Designing a minibinder against YfbV

This site on the bacterial UPF0208 membrane protein YfbV poses a mixed chemical problem: its helices present a long, mostly hydrocarbon surface with a few charged and polar groups. A binder has to fit that surface while paying for any water it strips from polar atoms. All structures and outcomes here are computer predictions, judged at the interface and not measured.

The target sequence is MSMNIFGTKLQQGRHYMTLWPRRPELNSMFPENRVIKATEFALKVIPALAVLSVMLQFQFGELHYWPSVITSVLFLLSLPLQGYYWLGQRADTRLPPSLASWYREINGKMNEQGGRRQLVSQPRYEELADTLKAAFQQLDKSFLYE

The starting binder, a helical protein of 86 residues, is DLDFLREIVEEQLRRTAGFMSLLRRIRDGEIDLSEDDVYDHLSEIFGGDDDEPVDFLTRLLMRIARRNPELFAALLEAAKEIEAAQ

This is the structural model for those sequences.
């Protein structure tokens, strides 16, 4: 039952990771790049650490004590899921007023330049991420085609 | 969505199996225990040269092998027994 809601939140987190621009200019204002990098790192490192954990328990413990082994493995594998979950909750969080104003300002400027961006009345971090991604893509294009 | 969770689990299992295979190949002498060879094979399992996680894992394995050879040998032997249980 709750697995569908949990899975939906994880998928929203993965989507948010693809939306968030990986620009160093944003690192001082937003933790998103740090969390995304940590999640990506964990997804690659945790499988190896889980294998090593089982082998250490086999060598220095007793593998027939399966609840300890299973608990360790489940804990390690849950860590990257926590990263996805946080990002999903963040994406669904509504912007504070100052960021909502910035969101509208950026979209407004893009629309003045010929864009057709539709503004959301109560924007979330997901909408801000989409807006920032589009803004940086437009900026990159202008550098190439002056 | 349960399909996305399944996708994550399947990828983690694939990476687990790949890492077990790496340890088996080192044990059997198929891969030289050198920083370059370990890095290259980890890159195949986890993706990308210069990947920070691959570099971390390479340094970890080489440190264990160089600083505590008895532990490294025990890890390789444990991999053999886990493999046999499959």
């Amino acid at each position: 039952m709750s697995m569908n809601i949990f899975g939906t939140k994880l998928q929203q987190g993965r989507h948010y990771m693809t939306l968030w621009p990986r620009r160093p200019e944003l690192n001082s204002m937003f933790p998103e790049n740090r969390v995304i990098k940590a999640t990506e790192f964990a997804l690659k490192v945790i499988p190896a650490l889980a294998v090593l954990s089982v082998m250490l328990q086999f060598q220095f413990g007793e593998l027939h004590y399966w609840p300890s082994v299973i608990t360790s493995v489940l804990f390690l594998l849950s860590l990257p899921l926590q990263g996805y979950y946080w990002l999903g909750q963040r994406a669904d969080t509504r912007l504070p007023p100052s960021l909502a104003s910035w969101y509208r300002e950026i979209n407004g400027k893009m629309n003045e330049q010929g864009g057709r961006r539709q503004l959301v009345s109560q924007p979330r971090y997901e909408e801000l991420a989409d807006t920032l991604k589009a803004a940086f893509q437009q900026l990159d294009k202008s550098f190439l085609y002056e | 969505d349960l399909d996305f969770l399944r996708e994550i689990v399947e990828e983690q299992l694939r990476r687990t199996a790949g890492f077990m295979s790496l340890l088996r190949r080192i044990r059997d002498g198929e891969i030289d225990l050198s920083e370059d060879d370990v890095y290259d094979h980890l890159s195949e399992i986890f993706g990308g040269d210069d990947d920070e996680p691959v570099d971390f894992l390479t340094r970890l394995l080489m440190r264990i092998a160089r600083r505590n050879p008895e532990l490294f040998a025990a890890l390789l032997e444990a991999a053999k027994e886990i493999e046999a249980a499959q």

Each variant makes its substitutions in the running best, which at first is this starting binder.

1. Would you keep or drop the variant with L to E at position 57? Drop it; predicted binding suffers badly. Binder L57 rests against target V45 and A48, and with glutamate no reliable complex emerges. Burying a charge against these nonpolar side chains is probably too costly.

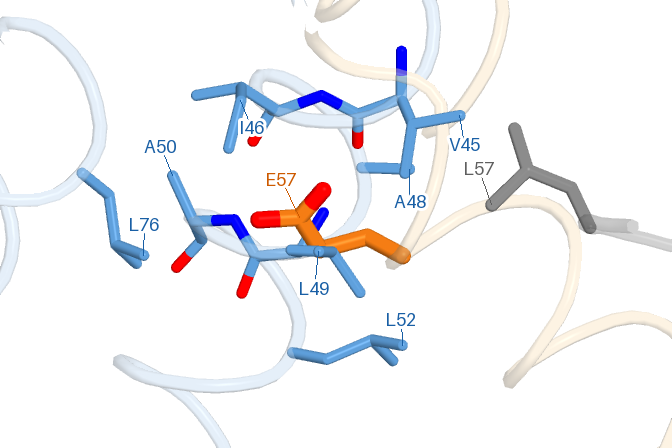
L to E at position 57, overlaid on the earlier pose, with the old side chain gray, the new one orange and target residues including V45 and A48 blue. The close-ups each come from a single predicted structure, whose polar contacts are dashed; the text goes by what most predictions agree on, which may be fewer bonds.

2. Would Q to F at position 12, with F to L at position 19, compromise the binder's hold? Yes, severely, by prediction. Binder Q12 meets target L43 and P47, while binder F19 covers target A48, V51 and L52. The variant cannot be placed with confidence. Leucine may cover less surface, but this pair cannot separate the two effects.

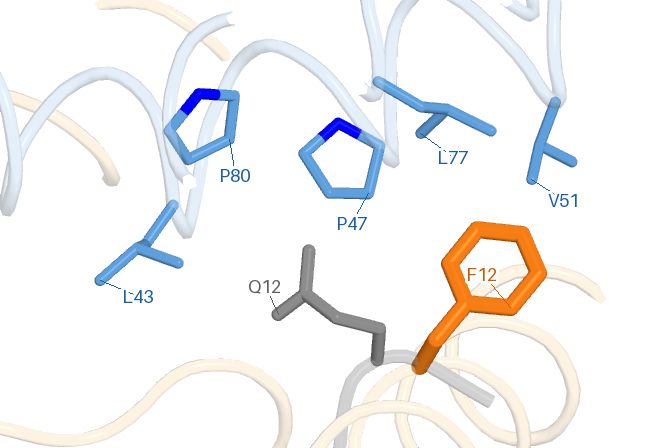
Q to F at position 12, near target L43, P47 and L77.

3. With P to R at position 53 and L to F at position 75, does the variant bind more tightly or more loosely than the running best? Far more loosely, the prediction says, with no dependable arrangement on the target. Binder P53 normally nestles against target F41 and K44, and binder L75 against target M55 and L56. Arginine might repel the lysine, or phenylalanine might crowd its neighbors.

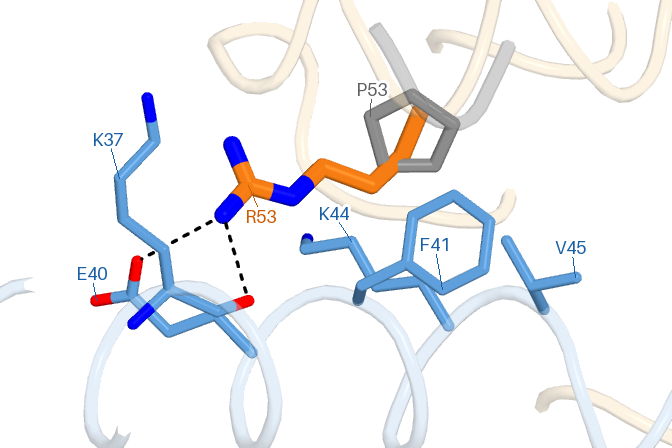
P to R at position 53, near target F41 and K44.

4. How would F to Y at position 46, with I to R at position 82, change engagement with the target? It weakens the modelled engagement. Either ring at binder position 46 lies against target K44. However, R82 finds no lasting partner where I82 met target M55, and binder A79 also leaves M55, though binder L75 gains target L52. Uncovering the methionine is a plausible cost, but the added hydroxyl could matter too.

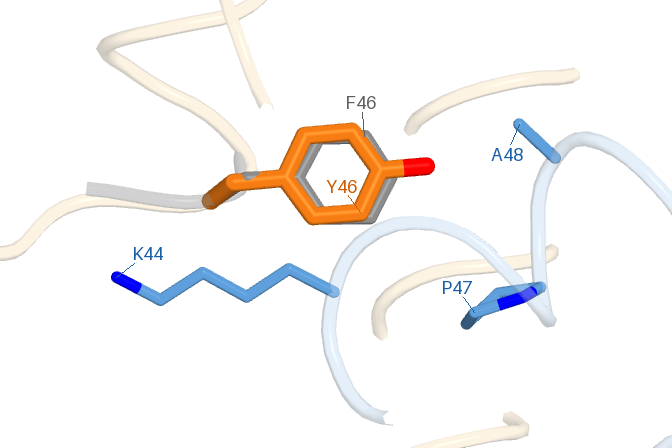
F to Y at position 46, near target K44, P47 and A48.

5. Would you keep or drop D to S at position 1? Keep it; predicted binding improves, making this the running best. The backbone of binder D1 hydrogen-bonds to the backbones of target N4 and G7, whereas S1 retains the G7 bond. These contacts do not explain the gain, though shedding a charge may help.

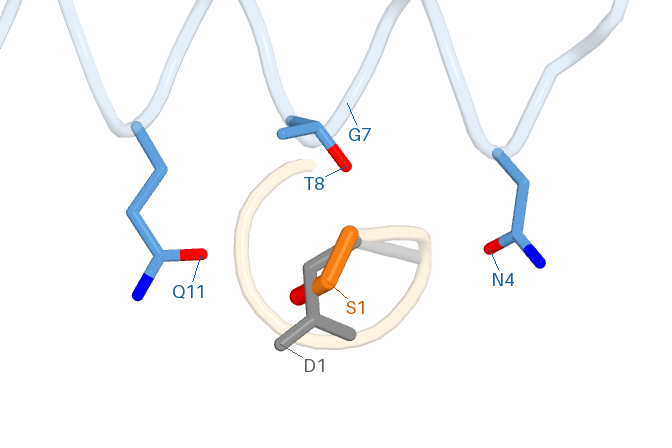
D to S at position 1, near target N4 and G7.

6. Is Q to V at position 12 likely to compromise the hold? Yes, it is expected to loosen greatly. Both side chains touch target P47, and binder E52 even gains a salt bridge to target K37, so the contacts offer no clear cause. Valine's short reach and low preference for helices may be responsible.

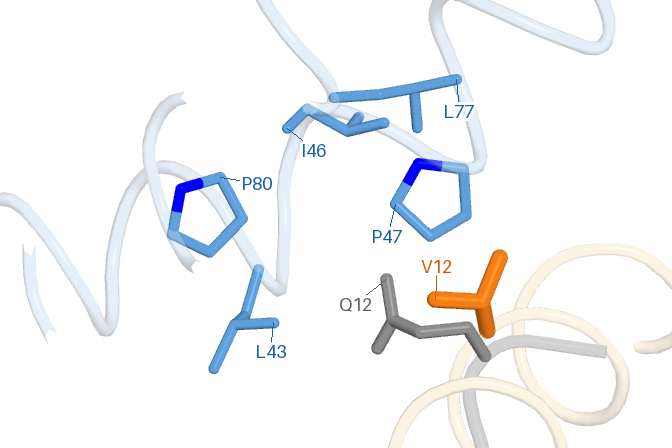
Q to V at position 12, near target L43, P47 and L77.

7. Does I to L at position 8 make binding tighter or looser? Looser, as computed. Binder I8, in the first helix, touches target L81 and Y84, but leucine reaches only Y84. Binder L2 also loses target M3, although binder L5 gains target G7 and binder Q12 hydrogen-bonds to target L43. Since the two side chains are isomers, the placement of the branch seems to matter.

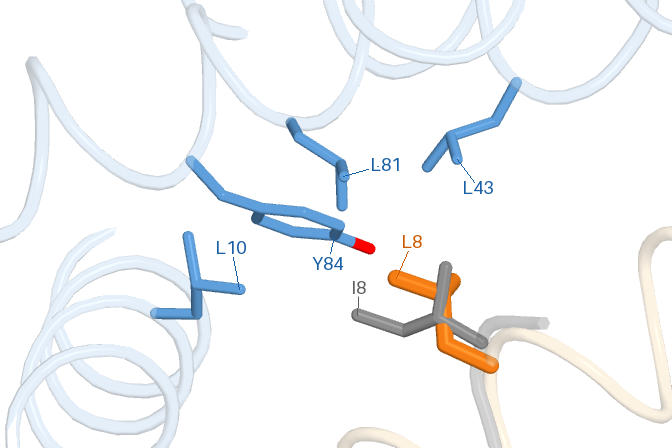
I to L at position 8, near target L81 and Y84.

8. What would Q to L at position 12, with M to F at position 20, do to engagement? The pair strengthens predicted engagement, and both substitutions are carried forward. Where binder Q12 touched target P47, L12 also reaches target L43 and L77. Binder F20 keeps methionine's partners, target V51 and M55. Broader nonpolar packing at position 12 is a reasonable explanation, but neither substitution is tested alone.

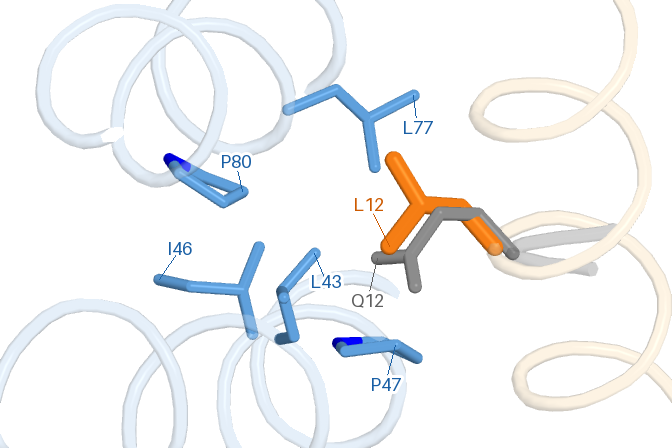
Q to L at position 12, near target L43, P47 and L77.

9. Should the variant with R to I at position 15 and L to Y at position 60 be kept or dropped? Dropped; computed binding falls sharply, and no credible complex forms. Binder R15 hydrogen-bonds to the backbone of target L43 and leans on target P47, while binder L60 only grazes target L49 and L52. Isoleucine's side chain cannot make that bond, and tyrosine may be too bulky.

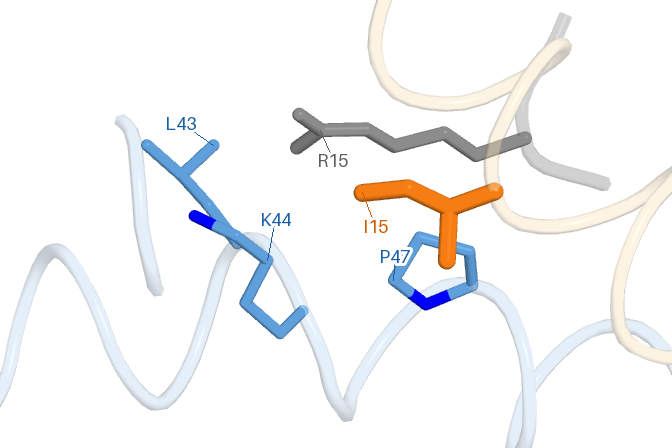
R to I at position 15, near target L43, K44 and P47.

10. Would L to I at position 60, with A to S at position 79, compromise the hold? Unlikely; the modelled hold stays about the same, and the running best stands. Binder position 60 loses its faint contact with target L49 and L52, while position 79 still brushes target M55. Such marginal contacts apparently tolerate modest changes.

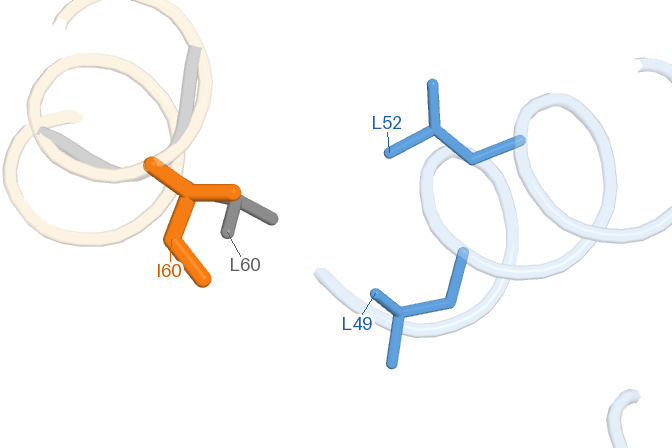
L to I at position 60, near target L49 and L52.

11. Does the variant with L to K at position 71 bind more tightly or more loosely? Neither; it is predicted to bind about as well and is not adopted. Binder L71 only skims target L56, and lysine has no consistent partner. Elsewhere, binder A78 gains target Q59 as binder F20 loses target M55. The new charge can probably stay in water.

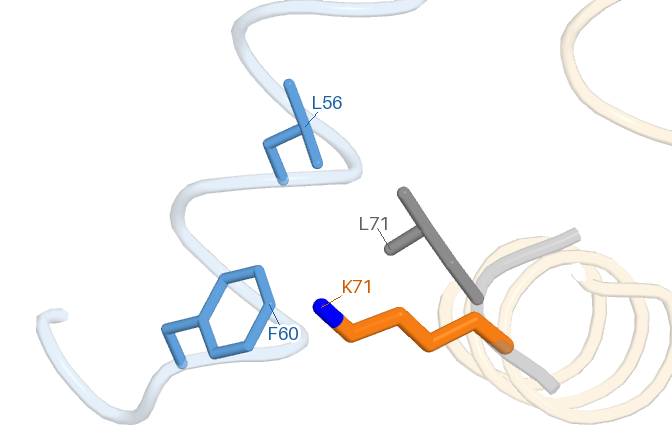
L to K at position 71, near target L56 and F60.

12. How would R to Q at position 15 change engagement? It weakens it in the prediction. Glutamine still touches target P47 but lacks arginine's hydrogen bond to the backbone of target L43, and binder F20 slips off target M55. Glutamine can donate hydrogen bonds, so its shorter reach may be the problem.

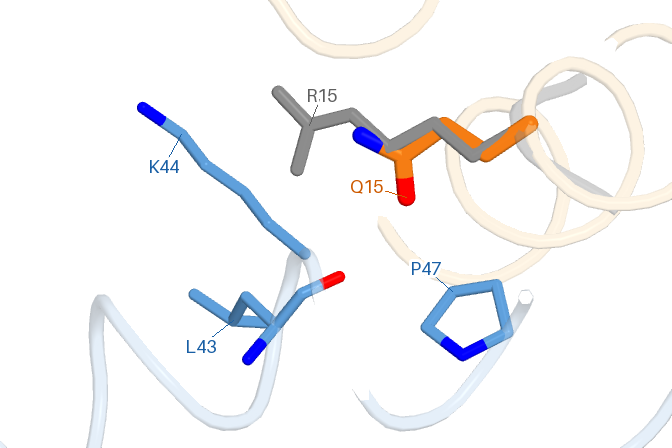
R to Q at position 15, near target L43 and P47.

13. Would you keep or drop L to D at position 5? Drop it; expected binding suffers greatly, and the binder's placement becomes uncertain. Binder L5 only lightly touches target M3, L10 and L81, so lost packing alone seems insufficient. A carboxylate probably suits these oily surroundings poorly and may also unsettle the first helix.

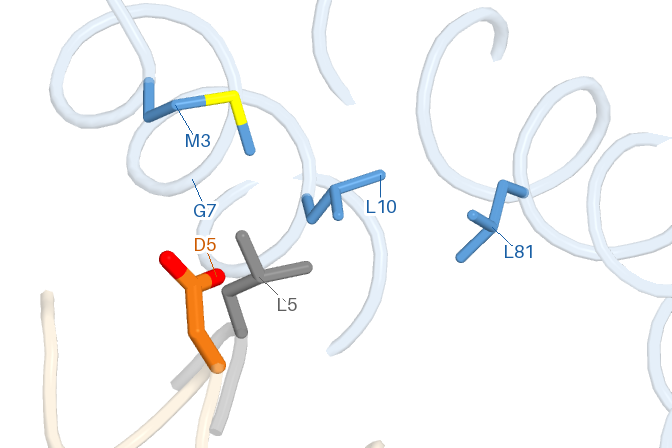
L to D at position 5, near target M3, L10 and L81.

14. Would F to R at position 20, with L to E at position 57, compromise the hold? Yes, drastically; the prediction finds no convincing fit. Charges replace the nonpolar contacts of binder F20 with target V51 and M55, and of binder L57 with target V45 and A48. Glutamate at 57 was already damaging alone, so arginine's share is unknown.

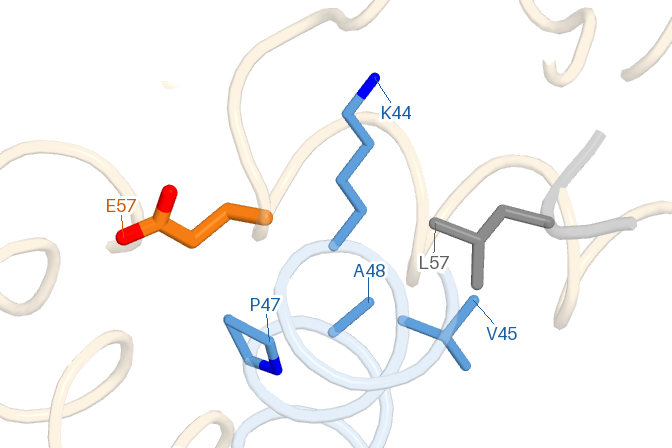
L to E at position 57, overlaid on the earlier pose near target V45 and A48.

15. With F to W at position 4, is binding tighter or looser? Much looser, by computation. Tryptophan keeps phenylalanine's contacts with target L10, Q11 and R14. However, binder S1 loses its hydrogen bonds to target G7 and Q11, and binder L2 leaves target M3. The larger ring may push the start of the chain away.

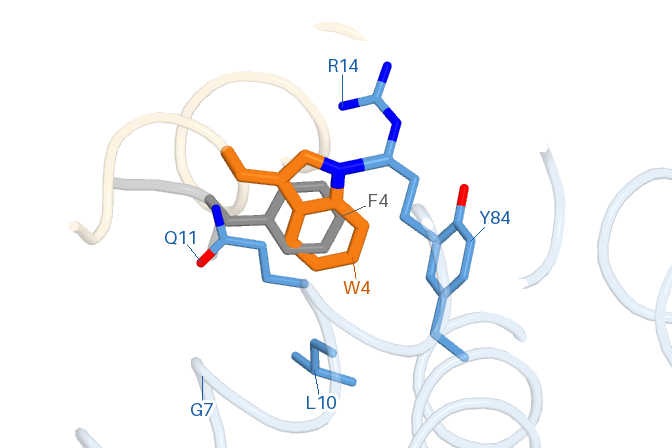
F to W at position 4, near target L10, Q11 and R14.

16. How would L to F at position 12 alter engagement? It strengthens the computed engagement and joins the running best. Phenylalanine keeps target P47 and L77, gives up L43 and adds I46, A50 and V73, apparently filling the space between target helices more fully. Binder F4 and L5 also gain packing, while binder S1 loses its bonds to target G7 and Q11. This casts suspicion on leucine at 19 in variant 2, although the surrounding sequence differed.

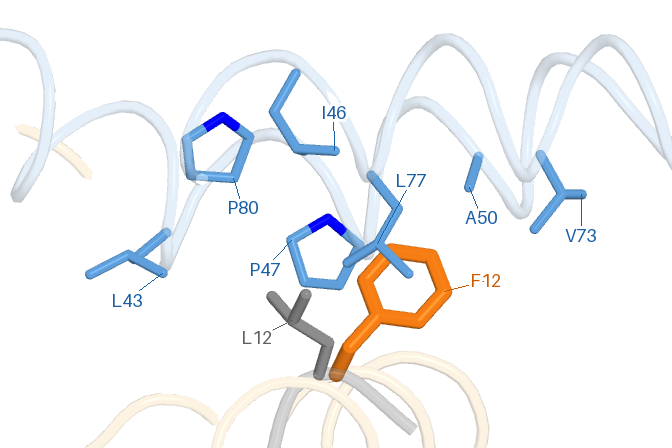
L to F at position 12, near target I46, P47, A50, V73 and L77.

17. Would you keep or drop the variant with L to P at position 5 and P to R at position 53? Drop it; predicted binding is far poorer, with no trustworthy bound structure. Binder L5 sits against target L10 and L81, and binder P53 against target F41 and K44. Proline could distort the first helix, and arginine could repel the lysine; neither effect is isolated.

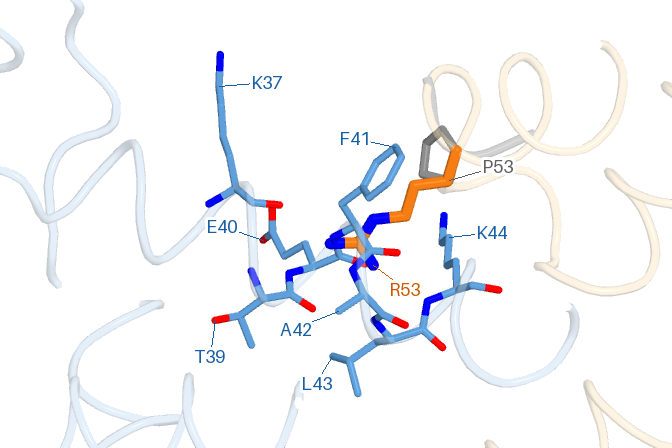
P to R at position 53, overlaid on the earlier pose near target F41 and K44.

The overall best is variant 16, carrying D to S at position 1, Q to F at position 12 and M to F at position 20. It is predicted to bind far better than the start, with a confidently modelled interface.

Its sequence is SLDFLREIVEEFLRRTAGFFSLLRRIRDGEIDLSEDDVYDHLSEIFGGDDDEPVDFLTRLLMRIARRNPELFAALLEAAKEIEAAQ

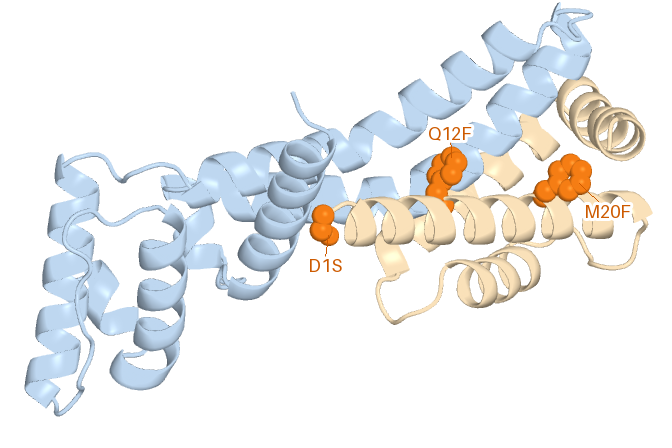
The final complex, with the target pale blue, the binder pale orange and side chains that differ from the start as orange spheres.

The predictions favor a binder whose first helix lays well-fitted nonpolar side chains along the target: phenylalanine at 4, leucine at 5, isoleucine at 8, and a phenylalanine at 12 that reaches between target P47 and L77. Binder F19 and F20 extend this cover toward target M55, and binder L57 covers target V45 and A48. Binder P53, L75 and I82 complete the packing, though they, like F19 and F20, were changed only in pairs. Among polar residues, the predictions favor serine over aspartate at 1, and arginine at 15 to reach the backbone of target L43.

They disfavor negative charge at binder positions 5 and 57, tryptophan at 4, leucine at 8, valine at 12 and glutamine at 15. The more forgiving places appear to be binder positions 60 and 79, for modest substitutions, and 71, which tolerates lysine.